# Changing a nanobody against ClpS

The target is the ATP-dependent Clp protease adapter protein ClpS from a Myxococcales bacterium.

Target sequence: MSTDDEHKRETDGDVLVRQKTQRPRKWRILMHNDDFTTMDFVINVLERFFRKSRAEATQLMLEVHQKGIAEVAQLTRDLAETKIAEVEAYCKLHRQPLQLSAEPL

Starting nanobody, numbered sequentially along the chain: EVQLVESGGGLVQPGGSLRLSCAASGSISSFYAMAWYRQAPGKGRELVAGIRRDGSTVYADSVKGRFTISRDNAKNTLYLQMNSLRPEDTAVYYCAFRLESSPFGSPFSYWGQGTLVTVSS

Structure prediction before any mutation:
Amino acid sequence: MSTDDEHKRETDGDVLVRQKTQRPRKWRILMHNDDFTTMDFVINVLERFFRKSRAEATQLMLEVHQKGIAEVAQLTRDLAETKIAEVEAYCKLHRQPLQLSAEPL
Amino acid sequence: EVQLVESGGGLVQPGGSLRLSCAASGSISSFYAMAWYRQAPGKGRELVAGIRRDGSTVYADSVKGRFTISRDNAKNTLYLQMNSLRPEDTAVYYCAFRLESSPFGSPFSYWGQGTLVTVSS
Repeated sequence: MSTDDEHKRETDGDVLVRQKTQRPRKWRILMHNDDFTTMDFVINVLERFFRKSRAEATQLMLEVHQKGIAEVAQLTRDLAETKIAEVEAYCKLHRQPLQLSAEPL
Repeated sequence: EVQLVESGGGLVQPGGSLRLSCAASGSISSFYAMAWYRQAPGKGRELVAGIRRDGSTVYADSVKGRFTISRDNAKNTLYLQMNSLRPEDTAVYYCAFRLESSPFGSPFSYWGQGTLVTVSS
């Protein structure tokens, strides 16, 4: 006695697909305000590493200043860690104290 | 206008200590931020340490745990205590004052003439 052939087929297919396609967790990258990194350097970081236009980078830099902290990107954990390491190396090369962090969504 | 004069630089052996002073010609209590910068020959100027009006501080990673910024508002003087000095700390050290808050580190308005610190064996 079969009462749910349509339900069984749809449910089985959906379950298998969902198990194999779980979304990776995203992490937000945060930029922290300071009073010593130059404005031009902050804008350049946002343009170079986070693909912001000059206008978007300027607005985001002002948001970081006004709020003390702001999100600049969302990436998977591995990509966020890599991006932060690249930006930190760039900051050290240019002797700027700019700080980034990441947190899970 | 405020004039800034650095002092306390000199020749020191690795591992030694120096204390830099930055005397201001007027009151320092009204400035939003004060900082020490350094410039090694052939290199750009870099932040060493900063102190805000509220007393909070920032340090370059290369000097954390070795250098301490401080100020004396009564003497209108900014200080940098430098311990465990290394040859890579060799540079001209400048103090800088910024009167008002602005987005991030807008250009400092007042700069000293610099004091040379040489760390060599």

All structures and changes in binding described here are computed predictions, and none was measured.

## V58->Y and F104->H

The first variant changed the nanobody's V58, in CDR2, to tyrosine and its F104, in CDR3, to histidine. The starting design, our initial template, could not be placed reliably on ClpS, so neither residue had known partners. The modelled interaction got weaker. The variant's placement was also uncertain, leaving no contacts to explain why.

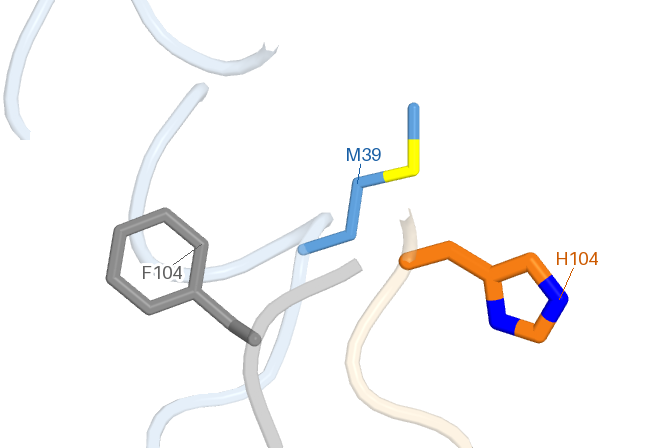
F104->H near target M39, with the old binder laid onto the new pose (old side chain gray, new one orange, target residues blue). Throughout, dashed lines are the polar contacts of just the one model drawn; the text goes by what most predictions agree on, which may be fewer bonds.

## F104->G

Next, F104 alone became glycine, which removed its ring and loosened the backbone. This was computed to be unfavorable. There was still no dependable pose, though the result suggested that the side chain was useful.

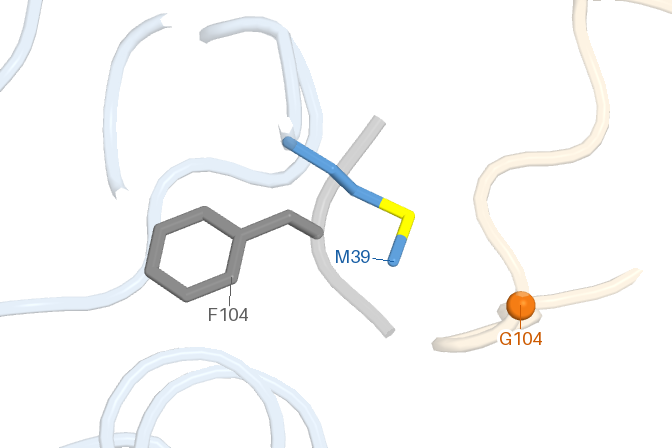
F104->G near target M39, with the old binder laid onto the new pose.

## S101->Y and F108->E

Two CDR3 residues with no established contacts changed together, a small serine to an aromatic and an aromatic to an acid. The predicted interaction weakened. The binding mode stayed unresolved, and neither change could be singled out.

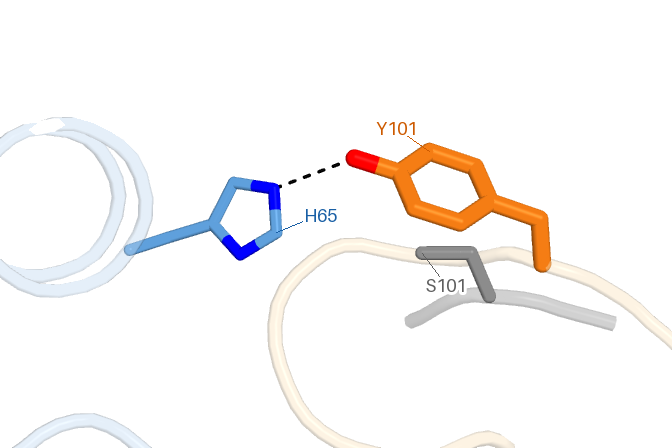
S101->Y near target H65, with the old binder laid onto the new pose.

## S102->A and G105->P

This variant removed the hydroxyl of S102 and replaced the flexible G105 with proline, again at CDR3 positions whose partners were unknown. The pair was computed to be unfavorable and gave no trustworthy pose. Proline restricts the backbone and lacks an amide hydrogen, which may have mattered, but it was not tested alone.

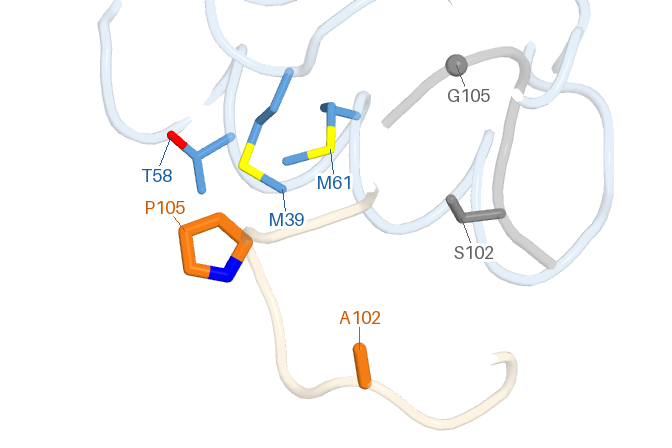
G105->P and S102->A near target M39, T58 and M61, with the old binder laid onto the new pose.

## F104->V

Valine kept position 104 hydrophobic while shrinking it, still on the unplaced starting design. The modelled interaction got weaker, and the pose remained uncertain. Hydrophobic character alone was apparently not enough.

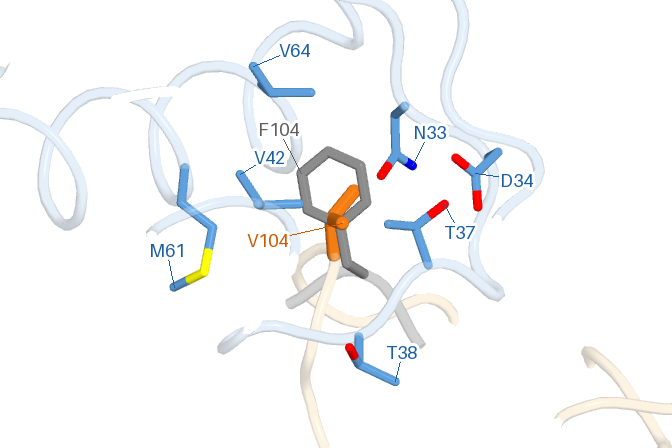
F104->V with target N33, D34, T37, T38, V42, M61 and V64.

## P103->V

The neighboring P103, also without known contacts, became valine. The modelled interaction got stronger, and this variant became the template.

The nanobody now took a well-defined position, with V103 against the target's helical residues M39, M61, L62 and H65. A branched hydrophobic side chain plausibly suited this largely nonpolar patch, and removing proline may also have let CDR3 settle.

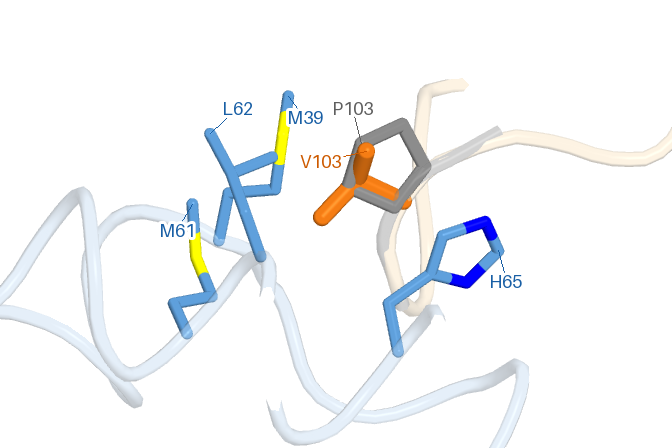
P103->V with target M39, M61, L62 and H65.

## Y32->N and S102->R

In the new template, Y32 of CDR1 lay against the target's D35 and hydrogen-bonded to it, while S102 only grazed target D35 and H65. Changing them to asparagine and arginine was computed to be unfavorable, and the pose became uncertain. Asparagine may have been too short to reach D35, or arginine too bulky for its spot.

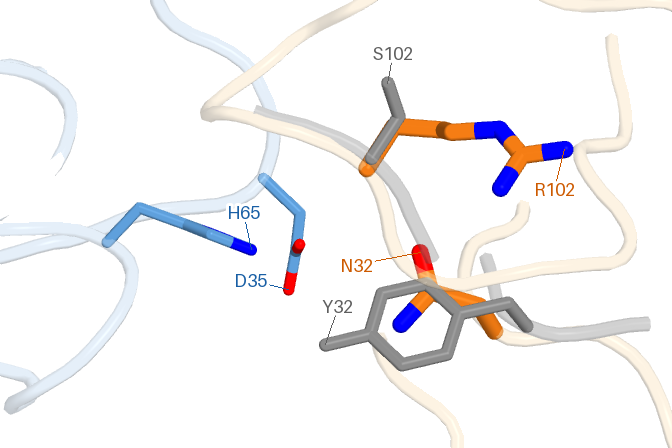
S102->R and Y32->N with target D35 and H65.

## Y32->H and F104->K

Here Y32, the partner of target D35, became histidine, and F104 became lysine. The phenylalanine had sat in a pocket formed by the target's N33, D34, T37, V42, M61, V64 and L98. The predicted interaction weakened, and no reliable pose remained. Burying a charge among those nonpolar walls could be costly even with D34 nearby, although the histidine may have contributed too.

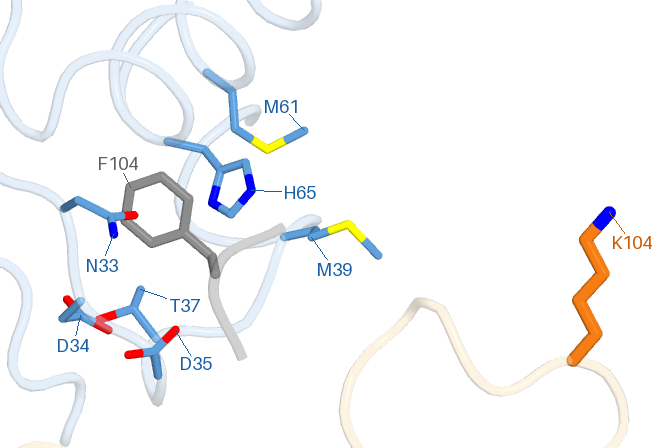
F104->K with target N33, D34, D35, T37, M39, M61 and H65, with the variant laid onto the earlier design's pose.

## V58->F

The nanobody's V58 rested on the target's loop residues F36 and P97. Enlarging it to phenylalanine was computed to be unfavorable on this template. The variant could not be placed with confidence, so contacts offered no explanation.

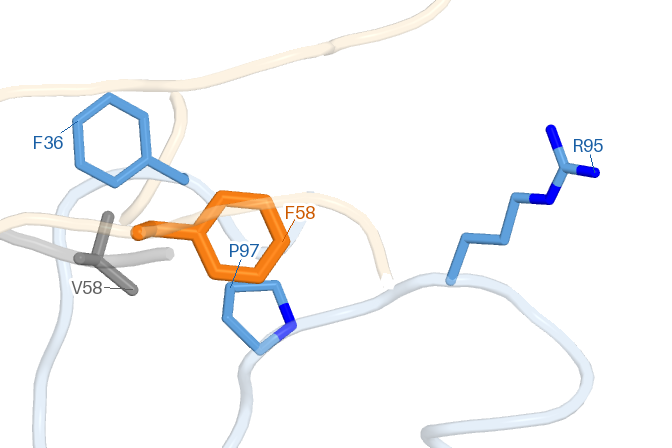
V58->F with target F36, R95 and P97.

## F104->M

A flexible methionine replaced F104, the ring seated among target V42, M61, V64 and their neighbors. The modelled interaction got much weaker, and the defined pose was lost. The pocket seemed to prefer a broad, rigid ring to a slender hydrophobic chain.

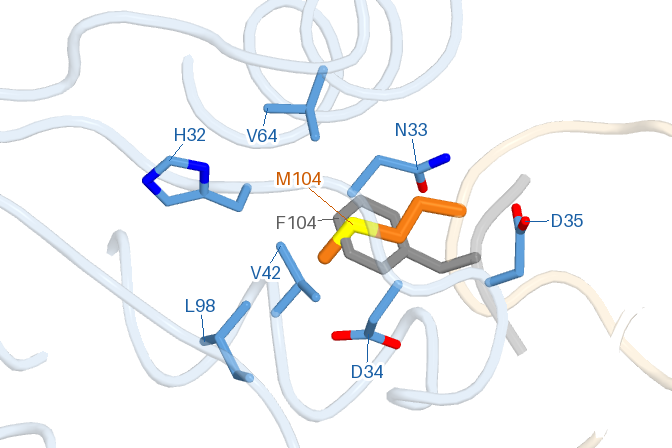
F104->M with target H32, N33, D34, D35, V42, V64 and L98.

## S109->D

S109 in CDR3, which had no consistent contact with ClpS, became aspartate. The change was computed to be favorable and joined V103 in the template. D109 made no lasting target contact either, so any benefit was presumably indirect, perhaps through loop shape or overall charge.

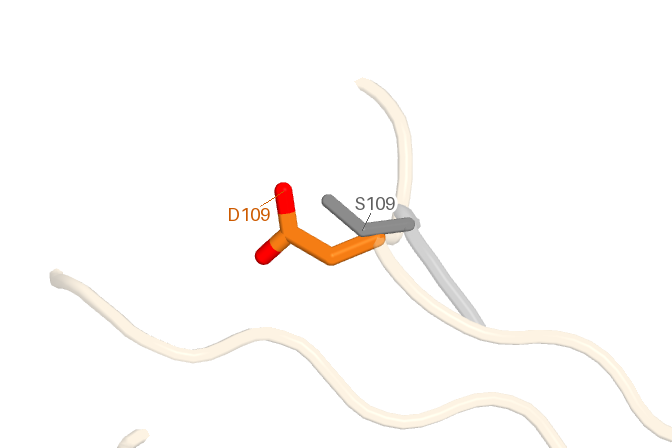
S109->D, with no target residue close enough to be drawn.

## F108->L

The nanobody's F108 leaned on the target's F36, ring against ring. With leucine there, the modelled interaction got weaker.

L108 kept no consistent hold on the target, probably because it lacked the reach and flat face of the ring. The binder's R38 also moved away from the similarly charged target R95, but any relief was not enough to compensate.

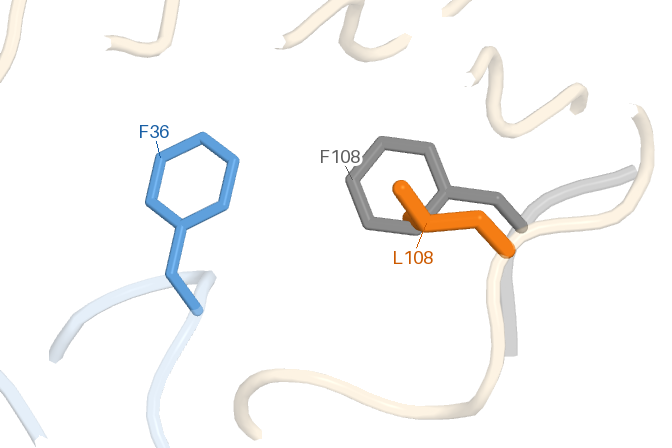
F108->L with target F36.

## V103->P

This variant restored proline at 103, where valine touched target M39, M61, L62 and H65. The reversal was computed to be unfavorable.

Proline retained three of those partners but lost M61, so valine may have fitted the patch better or left the loop freer. Unlike the starting design, this variant had a defined pose, hinting that D109 helped to position the nanobody.

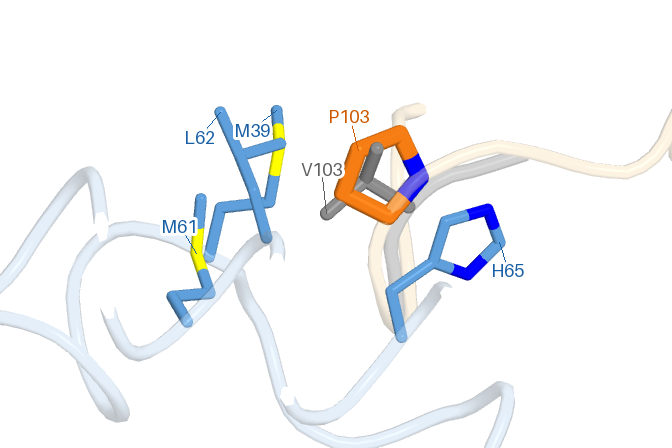
V103->P with target M39, M61, L62 and H65.

## Y32->M

Y32, which packed against target D35 and hydrogen-bonded to it, was now changed alone, to methionine. The predicted interaction weakened. M32 had no stable contact with ClpS, and since methionine cannot donate a side-chain hydrogen bond, losing that link to the acid was a likely cause.

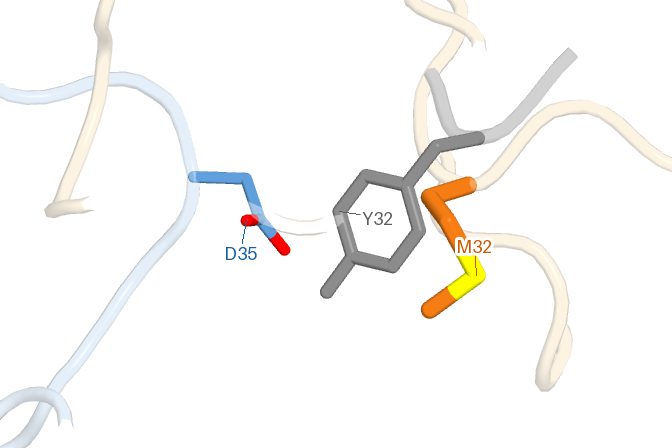
Y32->M with target D35.

## F104->Y

Tyrosine added a hydroxyl to F104, which in this template touched target N33, D34, T37, V42, M61 and V64. The modelled interaction got much weaker.

Y104 kept those partners, reached M31, H32 and L98 as well, and hydrogen-bonded to the backbone of H32. The binder's R38 again drew away from target R95. These apparent gains did not explain the result. One possibility is that a single hydrogen bond could not repay the cost of burying a hydroxyl deep in the pocket.

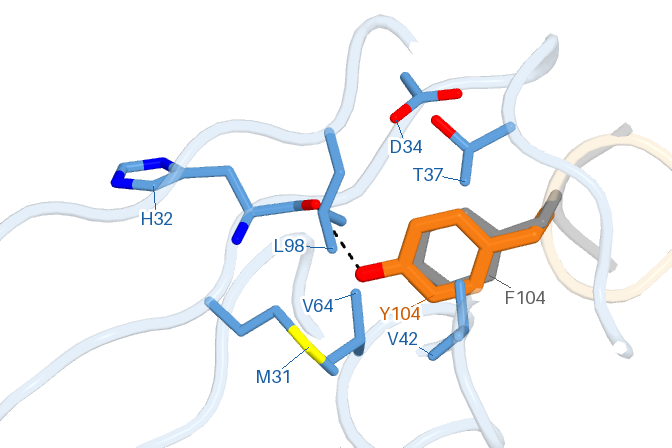
F104->Y with target M31, H32, D34, T37, V42, V64 and L98.

## R98->I and S101->Y

The nanobody's R98, in CDR3, held target D35 through a salt bridge and a hydrogen bond to its backbone, while S101 merely brushed D35 and H65. Changing them to isoleucine and tyrosine was computed to be strongly unfavorable, and the pose became unreliable. Isoleucine can make neither of the arginine's bonds, a plausible cause, but crowding by tyrosine could not be excluded.

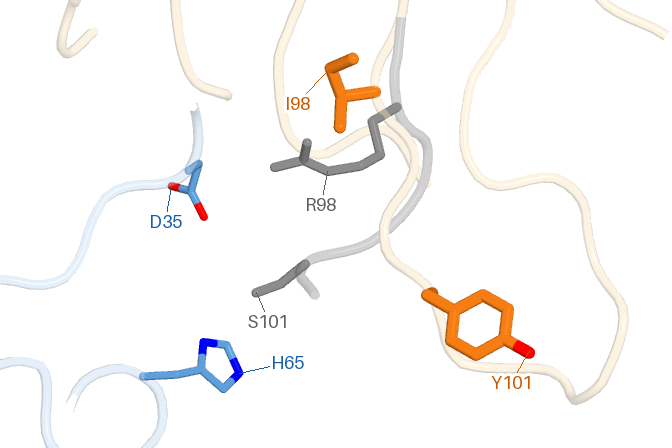
S101->Y and R98->I with target D35 and H65, with the variant laid onto the earlier design's pose.

## V58->F and F104->W

This variant paired phenylalanine at 58, where valine touched target F36 and P97, with tryptophan at 104, where phenylalanine occupied the pocket. The modelled interaction got much stronger, and both changes were kept.

W104 retained the old pocket contacts, added target M31, H32, M39, H65 and L98, and hydrogen-bonded to the backbone of M61. The larger indole probably filled the pocket more completely while satisfying its polar NH. F58 extended its contacts to target D34 and Q99, and the binder's Y59 and D61 gained hydrogen bonds to Q99.

Elsewhere, the binder's A33 left target F36 and its V103 left M61. Its R38 moved away from target R95, while its D61 approached the similarly charged target E88. V58->F alone had been unfavorable on an earlier template, but tryptophan was never tested alone, so the gain belonged to the pair.

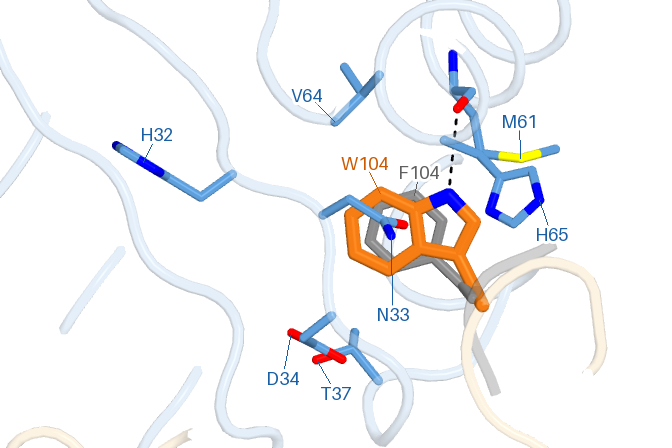
F104->W with target H32, N33, D34, T37, M61, V64 and H65.

## What the predictions favor for ClpS

The best design combined V58->F, P103->V, F104->W and S109->D. It had a confidently modelled interface and was predicted to bind much more strongly than the start.

Final nanobody: EVQLVESGGGLVQPGGSLRLSCAASGSISSFYAMAWYRQAPGKGRELVAGIRRDGSTFYADSVKGRFTISRDNAKNTLYLQMNSLRPEDTAVYYCAFRLESSVWGSPFDYWGQGTLVTVSS

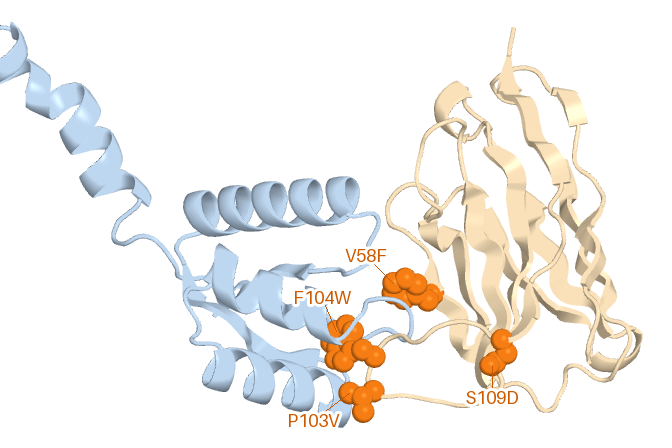
The final complex, with the target pale blue, the binder pale orange and side chains that differ from the start as orange spheres.

The predictions favor a large aromatic at binder position 104, filling the pocket between the target's N33–T37 loop and its helical V42, M61 and V64. Tryptophan, together with F58 over target F36 and P97, did best. Beside the pocket, valine suited 103, against target M39 and H65, and G105 made a backbone hydrogen bond with target T37.

Around the rim, the models favor hydrogen-bond donors and positive charge at target D35, supplied by the binder's Y32, R52 and R98. They also favor an aromatic at 108 against target F36, and aspartate at 109 despite its lack of steady contact. The binder's Y59, D61 and K64 added hydrogen bonds to target Q99, though these positions were never varied.

The predictions argue against small or flexible residues at 104, tyrosine there, proline at 103, leucine at 108, and changes that strip D35 of its polar partners.